Mutations at the interface of a minibinder and an Exiguobacterium DUF7878 protein

The starting design is a helical minibinder of 82 residues that lays its third helix against the target, a DUF7878 domain-containing protein from Exiguobacterium. Both the structures and the effect of each mutation are inferred from computational predictions rather than measured.

Target sequence: MSSQITCTYDFLNSPHAISNSSAKDIPTILSIEATFKIMIDHALYLETSLSIFEFYKSLYRWKRQVTSTFTPAFYYFSVEFDHDDEGAIVSMVPHAKQGNIQSIWGDERVNTLFPLDILVTCLFDLERQLRFDLEAYFDIQLDAFIRHIPYTLAKF

Starting design: MSEKEFKERLLYFFAKRLKETFPEKWEEAKRELGAERAERIVEKLGQKMALDLIDEYPDLLERYKGSSPEEIVEAYFREVLG

Folding the sequences together gives this model.
Amino acid sequence: MSSQITCTYDFLNSPHAISNSSAKDIPTILSIEATFKIMIDHALYLETSLSIFEFYKSLYRWKRQVTSTFTPAFYYFSVEFDHDDEGAIVSMVPHAKQGNIQSIWGDERVNTLFPLDILVTCLFDLERQLRFDLEAYFDIQLDAFIRHIPYTLAKF
Amino acid sequence: MSEKEFKERLLYFFAKRLKETFPEKWEEAKRELGAERAERIVEKLGQKMALDLIDEYPDLLERYKGSSPEEIVEAYFREVLG
Repeated sequence: MSSQITCTYDFLNSPHAISNSSAKDIPTILSIEATFKIMIDHALYLETSLSIFEFYKSLYRWKRQVTSTFTPAFYYFSVEFDHDDEGAIVSMVPHAKQGNIQSIWGDERVNTLFPLDILVTCLFDLERQLRFDLEAYFDIQLDAFIRHIPYTLAKF
Repeated sequence: MSEKEFKERLLYFFAKRLKETFPEKWEEAKRELGAERAERIVEKLGQKMALDLIDEYPDLLERYKGSSPEEIVEAYFREVLG
């Protein structure tokens, strides 16, 4: 079982690529990308670019569903990928007191099983930090955007 | 109308309304990605919006009970995106 996980990101667009005037501009929102990395016990598990607002919305919605007695699975799917049937770009699936964080593009040699509380803390911290960084980097009020950012559940 | 037909028309009108609402981005996507891939992306985005409507805006669905799928999509764009 792995013990340490770190999620990091770097925005790929100019700080001027989006502004508060774009809060309803879905194509522009989806065009904003970041490099996203997952490090597990000092090994690089995942490094990819992704639509960072879309990823944030998935975290935001998942976090709202977590309660003191229940942790739902987290899934991030993207409108720009054709292969959702192969699995999520990022997922965290609870199994009792443990969780498995995975990606369809992750290094299969890396052990992704953790105590569930470590994964939940990681994703909660990621949501909080990403919200702050999106607002600071782009000089926006994210609350005006959240409603308009697309979100995918499982299957329609 | 059957539930299946209602869902199919809902998806159709979401995709159509997205193209009408963002016409310059739609033309850009076709140019850069090709028409087939651009269409799949718009359809997938429309599916996400339909799920959002059902999951997050049941009050909107109740207010428009009995309305056509097109009217419901227009209401979504007006009340959720507007």

At the middle of binder helix 3, Leu45 sits among target Ile26, Leu30, Val79 and Pro150, and Lys48 reaches across to target Glu54. Earlier in the helix, Arg37, Arg40 and Lys44 face an acidic target loop spanning Ser78 to Asp84, while at the other end Glu56 pairs with target Arg61. Binder helices 1 and 3 together surround target Phe156. Binder Phe22 and Lys25 cover target Pro27, and the binder's C-terminus meets target Lys24, Ile26 and His148. Each step is made on, and compared with, the best sequence so far, called the working design.

Step 1 makes Lys44→Ile, and the variant's predicted engagement with the target fades. The lysine lies against target Ser78 and Val79, hydrogen-bonds to the backbone of Ser78 and Phe81, and forms a salt bridge with Asp84. An isoleucine side chain can supply none of these polar interactions, which may be why the variant cannot be placed reliably on the target.

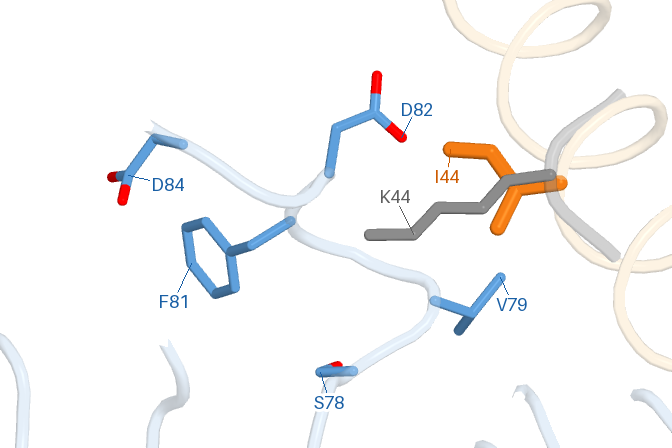
Lys44→Ile, with the old side chain in gray, the new one in orange, and target residues including Ser78, Phe81 and Asp84 in blue. In every panel, a dashed line is a polar contact in that particular model; only those that persist from model to model count as bonds in the text.

Step 2, Lys44→Leu, shows poorer predicted binding. Its position on the target is again uncertain. Leucine suits a helix better than isoleucine does, so the shared problem is more plausibly the loss of the amino group that serves the loop's carbonyls and acidic side chains.

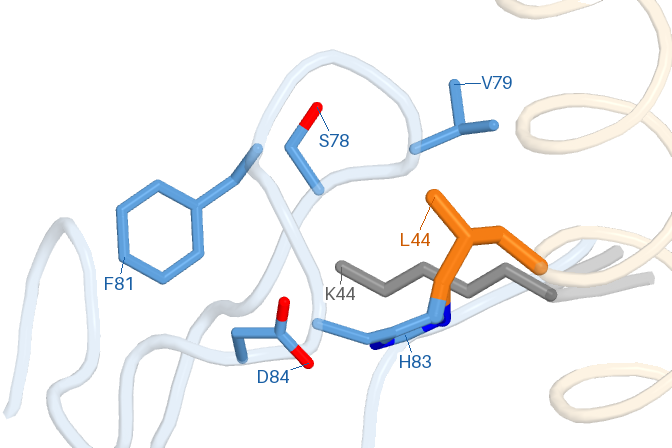
Lys44→Leu beside target Ser78, Val79, Phe81 and Asp84.

After Met49→Arg/Glu79→Leu in step 3, modelled binding deteriorates sharply. Binder Met49 only grazes target Ile26, and binder Glu79, in helix 5, has marginal contact with target Arg147. The variant has no dependable arrangement to inspect. A charge introduced near hydrophobic Ile26 could be costly, as could the removal of an acid near Arg147, but the two effects cannot be separated.

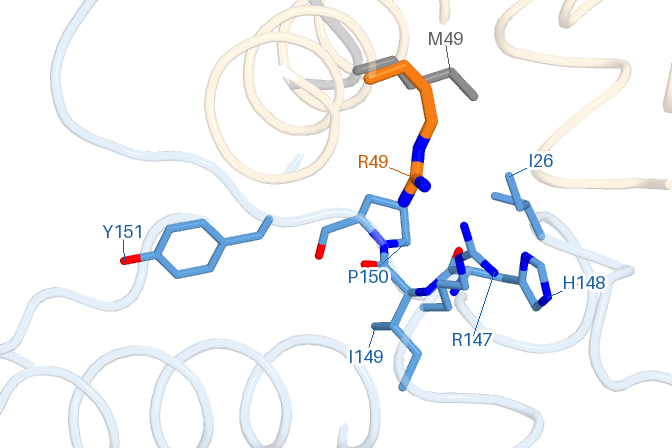
Met49→Arg, laid onto the earlier design's pose, near target Ile26, His148 and Pro150.

For Leu81→Trp/Gly82→Trp in step 4, the computed interface is about equal to that of the working design. Binder Trp81 keeps the leucine's contacts with target Ile26 and His148 and adds Lys24, while Trp82 retains the backbone hydrogen bond to that lysine. Binder Ile41 also meets target Val79. The C-terminus apparently has room for bulk without profiting from it, and neither mutation is kept.

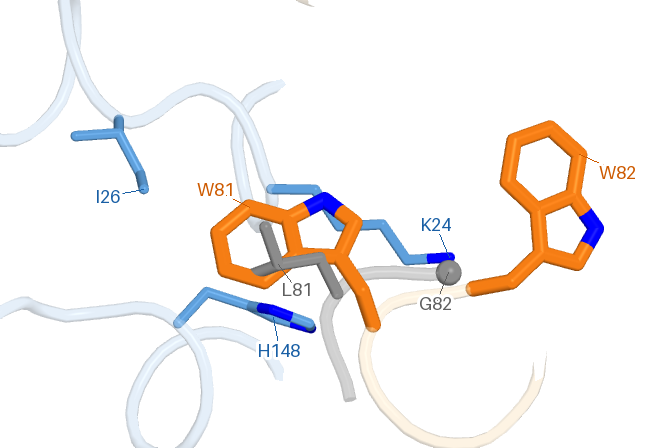
Leu81→Trp/Gly82→Trp with target Lys24, Ile26 and His148.

With Lys44→Glu in step 5, engagement is expected to weaken. No clear binding mode emerges. Glutamate cannot donate the lysine's hydrogen bonds to the target backbone, and it would face target Asp84 with a like charge. Along with the two hydrophobic substitutions, this suggests a preference for a positively charged donor here.

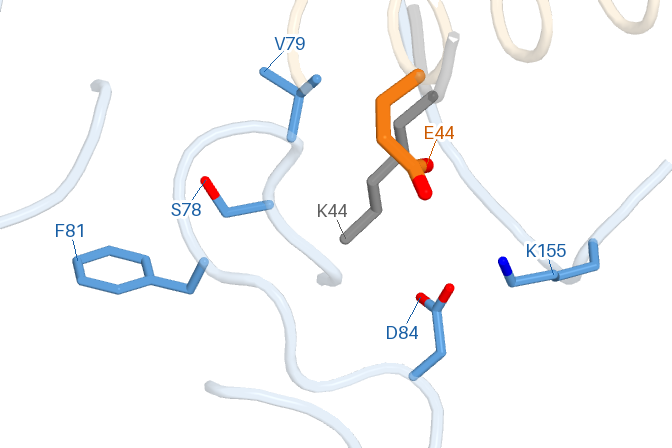
Lys44→Glu near target Ser78, Phe81, Asp84 and Lys155.

The Val80→His variant of step 6 shows much poorer predicted binding. Binder Val80, in helix 5, only brushes target Arg147 and His148, and the variant's placement is unresolved. Such light contacts do not explain so large an effect, although a bigger, polar ring might disturb the way helix 5 is seated.

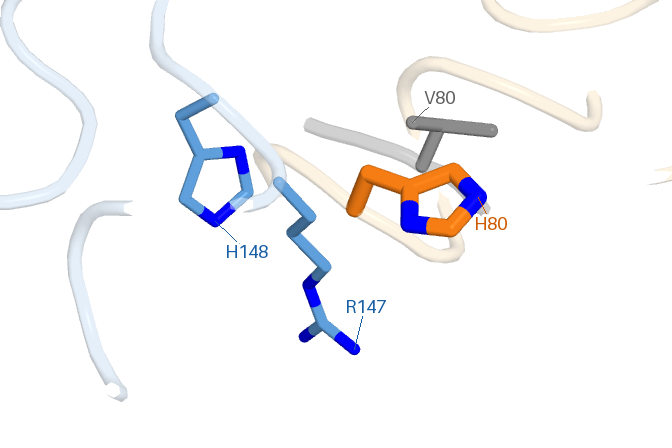
Val80→His beside target Arg147 and His148.

Step 7 introduces Lys48→Leu/Gly82→Leu, after which computed binding deteriorates. Besides its salt bridge to target Glu54, binder Lys48 runs along target Val79, Pro150, Tyr151 and Thr152, hydrogen-bonding to the last. Binder Gly82 bonds to target Lys24 through its backbone. A branched leucine may fit poorly where the slender lysine lies, but with two mutations and no trustworthy model of the complex, the cause stays open.

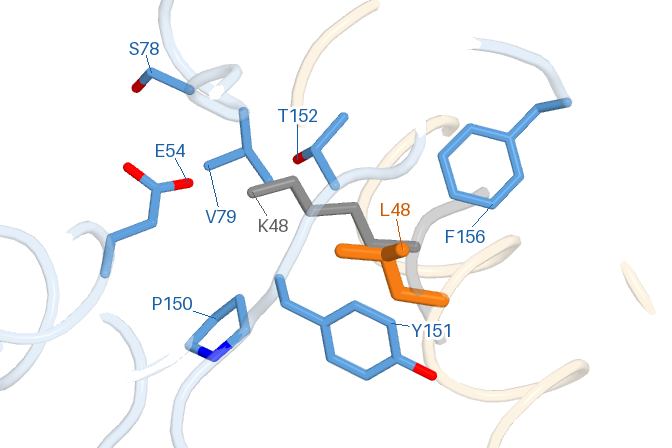
Lys48→Leu among target Glu54, Val79, Pro150, Tyr151 and Thr152.

In step 8, the predicted interface for Ala50→Gly/Asp55→Thr roughly matches that of the working design. Both positions are in helix 3. Losing the methyl group at 50 leaves only a faint contact with target Phe156, and Thr55 skims target Arg61 where the aspartate skims both Arg61 and Leu153. Neither original side chain seems essential, and the working design stays as it is.

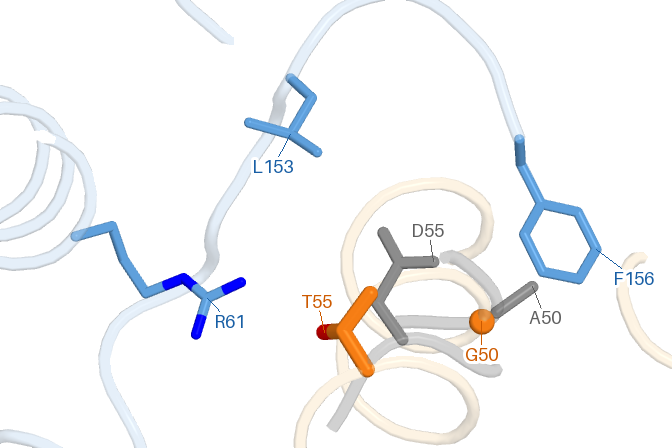
Ala50→Gly/Asp55→Thr with target Arg61, Leu153 and Phe156.

Step 9 makes Lys7→Phe/Arg37→Tyr, and modelled engagement fades. Binder Lys7, in helix 1, rests against target Phe156, and binder Arg37 hydrogen-bonds to the backbone of target Glu80. Where the two new rings would lie is uncertain. Either could be a poor substitute for a long, flexible, positively charged side chain.

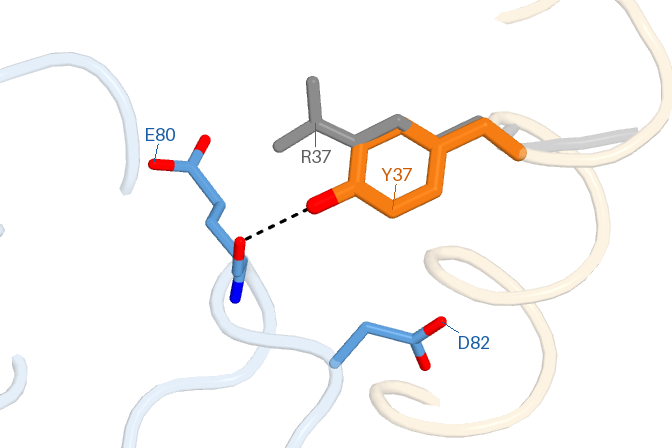
Arg37→Tyr near target Glu80 and Asp82.

Step 10, Arg37→Lys, shows essentially unchanged predicted binding. The shorter lysine gives up the bond to the target Glu80 backbone and only just reaches that residue, while binder Lys44 loses its bond to the backbone of target Ser78. Both hydrogen bonds therefore appear dispensable. The mutation is not carried forward.

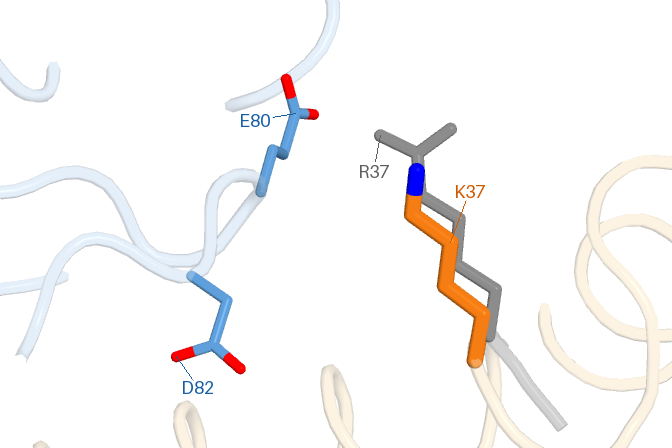
Arg37→Lys near target Glu80 and Asp82.

After Arg37→Lys/Leu45→Phe in step 12's companion pairing is set aside for the moment, step 11 concerns Arg40→Met/Leu81→Asp, for which binding is predicted to deteriorate. The pair removes the binder's salt bridge to target Asp82 and puts a carboxylate where leucine lies against target Ile26 and His148. Either change could account for the result, and the variant finds no well-defined seat on the target.

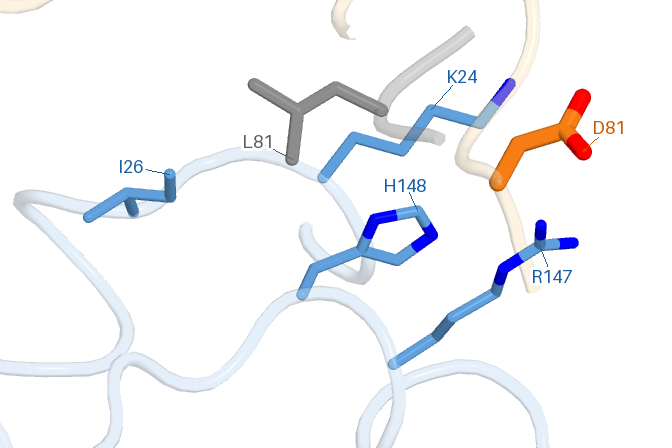
Leu81→Asp, laid onto the earlier design's pose, near target Lys24, Ile26 and His148.

For Arg37→Lys/Leu45→Phe in step 12, the computed interface is far worse than that of the working design. Because Arg37→Lys alone is neutral, the phenylalanine is the likely cause. Binder Leu45 is enclosed by target Ile26, Leu30, Val79 and Pro150, and an aromatic ring is probably too large for that space, though the variant's geometry is too uncertain to confirm a clash.

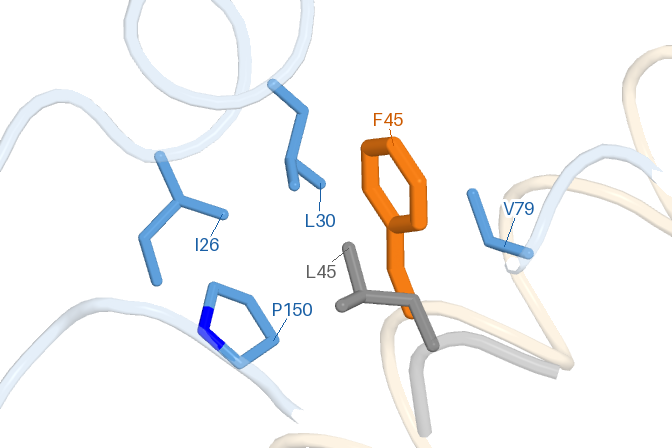
Leu45→Phe among target Ile26, Leu30, Val79 and Pro150.

With Arg37→His in step 13, predicted engagement remains steady. Histidine trades the hydrogen bond to the target Glu80 backbone for glancing contacts with target Glu80 and Asp82. As with lysine, the loss seems to cost little. The starting sequence is still the working design.

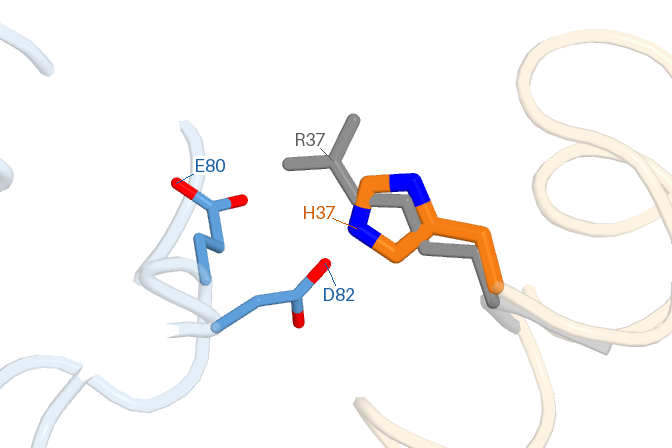
Arg37→His near target Glu80 and Asp82.

The Met49→Phe variant of step 14 shows much better predicted binding and becomes the working design. Where methionine hardly reaches target Ile26, phenylalanine presses against Ile26, His148 and Pro150, and binder Leu81 gains a backbone hydrogen bond to target His148. The broad, rigid ring probably fills a largely nonpolar hollow that methionine leaves partly empty. Only one helical turn separates this site from position 45, so the room available to an aromatic side chain appears to be very local.

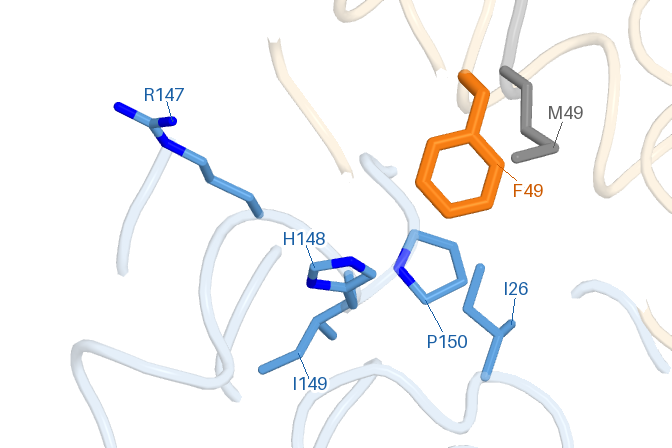
Met49→Phe with target Ile26, His148 and Pro150.

Step 15 adds Leu45→Ile/Phe77→Trp, and modelled binding improves, so both are carried forward. Binder Ile45 holds on to target Leu30, Val79 and Pro150 but lets go of Ile26. In helix 5, Trp77 lightly touches target Ile26, whereas the phenylalanine has no consistent target contact. Binder Leu11 picks up contact with target Phe156, and binder Val80 loses a backbone bond to target Arg147. The pair may fit better around the new Phe49, but neither mutation can be credited alone.

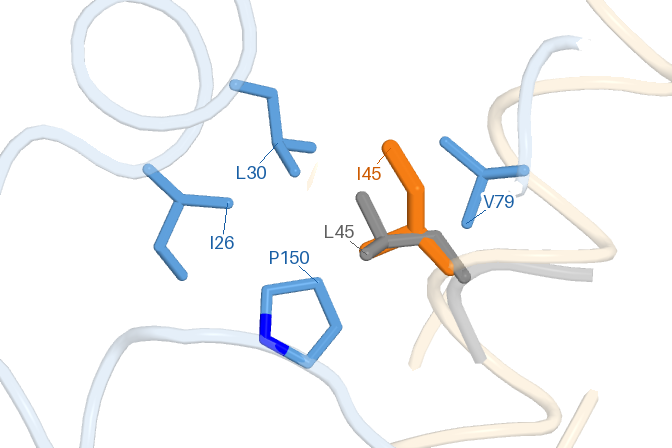
Leu45→Ile among target Ile26, Leu30, Val79 and Pro150.

In step 16, the predicted interface for Phe49→Tyr is on a par with that of the working design. Tyrosine stays against target Ile26 and Pro150 and hydrogen-bonds to the His148 backbone. Binder Trp77 settles onto target Ile26 and binder Val80 regains its bond to target Arg147, but binder Arg37 and Arg40 lose salt bridges to target Asp82, and Lys44 its bond to target Ser78. These gains and losses may cancel. Phe49 is retained.

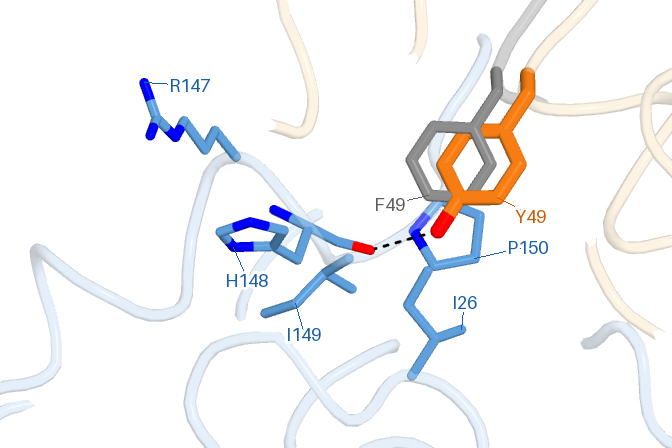
Phe49→Tyr with target Ile26, Arg147, His148 and Pro150.

Step 17 makes Glu56→Asn/Leu81→Val, and computed engagement fades steeply. Binder Asn56 hydrogen-bonds to target Arg61 and Tyr151 in place of the glutamate's salt bridge and close contact with Arg61. Binder Val81 keeps the backbone bond to target His148 but no longer lies against that residue. A regained bond from binder Val80 to target Arg147 does not make up the difference. The missing charge pair, the shorter hydrophobic side chain or both may be responsible.

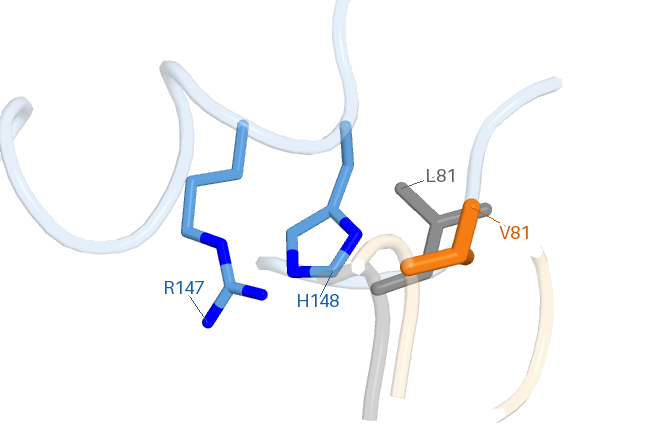
Leu81→Val beside target Arg147 and His148.

Step 18, Lys48→Ala, shows better predicted binding and joins the working design. Alanine remains against target Pro150 and Tyr151 while giving up the lysine's salt bridge to target Glu54, its bond to the target Phe77 backbone and its contact with Val79. Binder Arg37 also loses its salt bridge to target Asp82, and binder Leu51 its contact with target Thr152. These losses do not explain the gain. Possibly a methyl group fits this spot without the cost of confining and partly burying a flexible, charged chain.

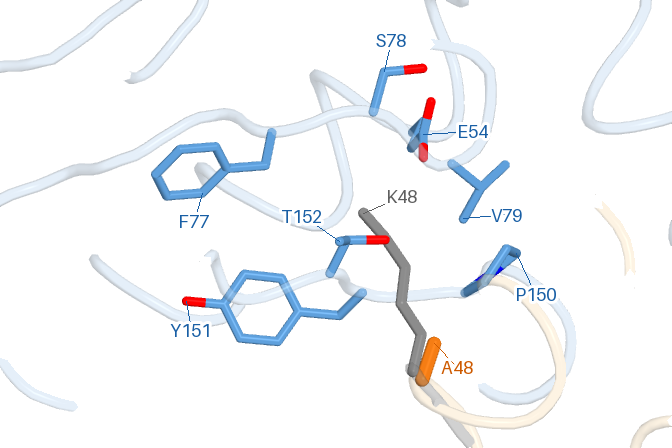
Lys48→Ala among target Glu54, Phe77, Val79, Pro150 and Tyr151.

After Ala48→Ser in step 19, predicted binding deteriorates, and alanine stays. Serine keeps the contacts with target Pro150 and Tyr151 and adds a hydrogen bond to the Tyr151 backbone. Binder Arg37 and Asp52 gain salt bridges to target Asp82 and Lys57, respectively, and binder Ile41 meets target Val79. However, binder Phe49 comes away from target Pro150, and binder Glu56 no longer lies along target Arg61. The hydroxyl may disturb nearby packing that is worth more than the added polar bonds.

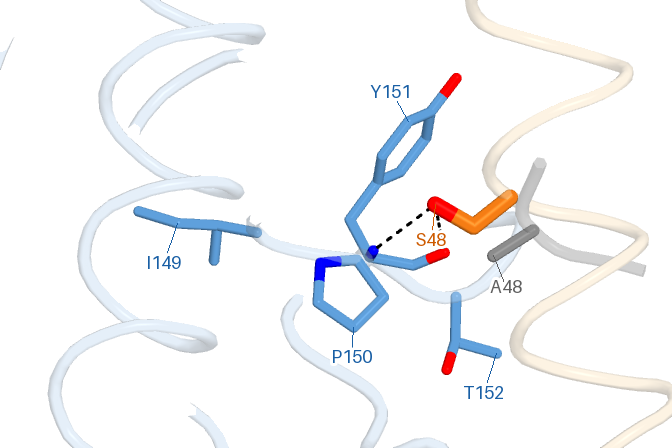
Ala48→Ser with target Ile149, Pro150, Tyr151 and Thr152.

The best design overall is that of step 18, which carries Leu45→Ile/Lys48→Ala/Met49→Phe/Phe77→Trp. It is predicted to bind far better than the starting design, and its interface is modelled with confidence.

Final design: MSEKEFKERLLYFFAKRLKETFPEKWEEAKRELGAERAERIVEKIGQAFALDLIDEYPDLLERYKGSSPEEIVEAYWREVLG

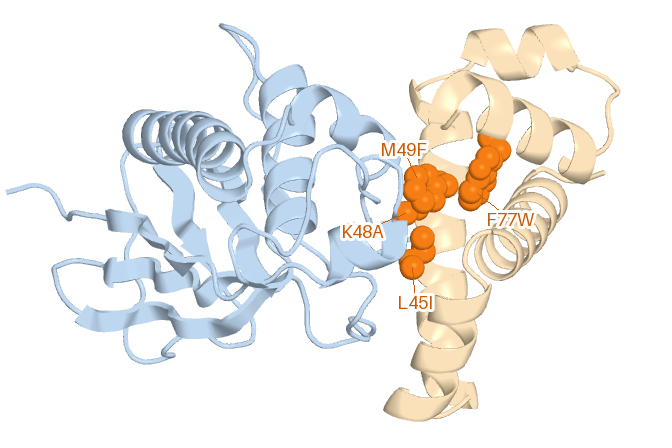
The whole final complex, with the target in pale blue, the binder in pale orange and the side chains that differ from the start as orange spheres.

Against this target, the predictions favor a closely fitted nonpolar center on binder helix 3. Position 49 suits an aromatic ring, phenylalanine or tyrosine, against target Ile26, His148 and Pro150. Position 45 suits a branched aliphatic side chain against target Leu30, Val79 and Pro150, and position 48 does best with a small alanine beside target Pro150 and Tyr151. Around this center, they favor lysine at 44 facing the acidic loop and valine over histidine at 80. Paired mutations give less direct support for glutamate at 56 opposite target Arg61, a sizeable hydrophobic residue at 81 and tryptophan at 77, while position 37 accepts arginine, lysine or histidine. The predictions argue against hydrophobic or acidic residues at 44, serine at 48, probably phenylalanine at 45 and, more tentatively, leucine at 48 or a charge at 49 or 81. Added hydrogen bonds and salt bridges appear to be a poor trade when they loosen the central packing.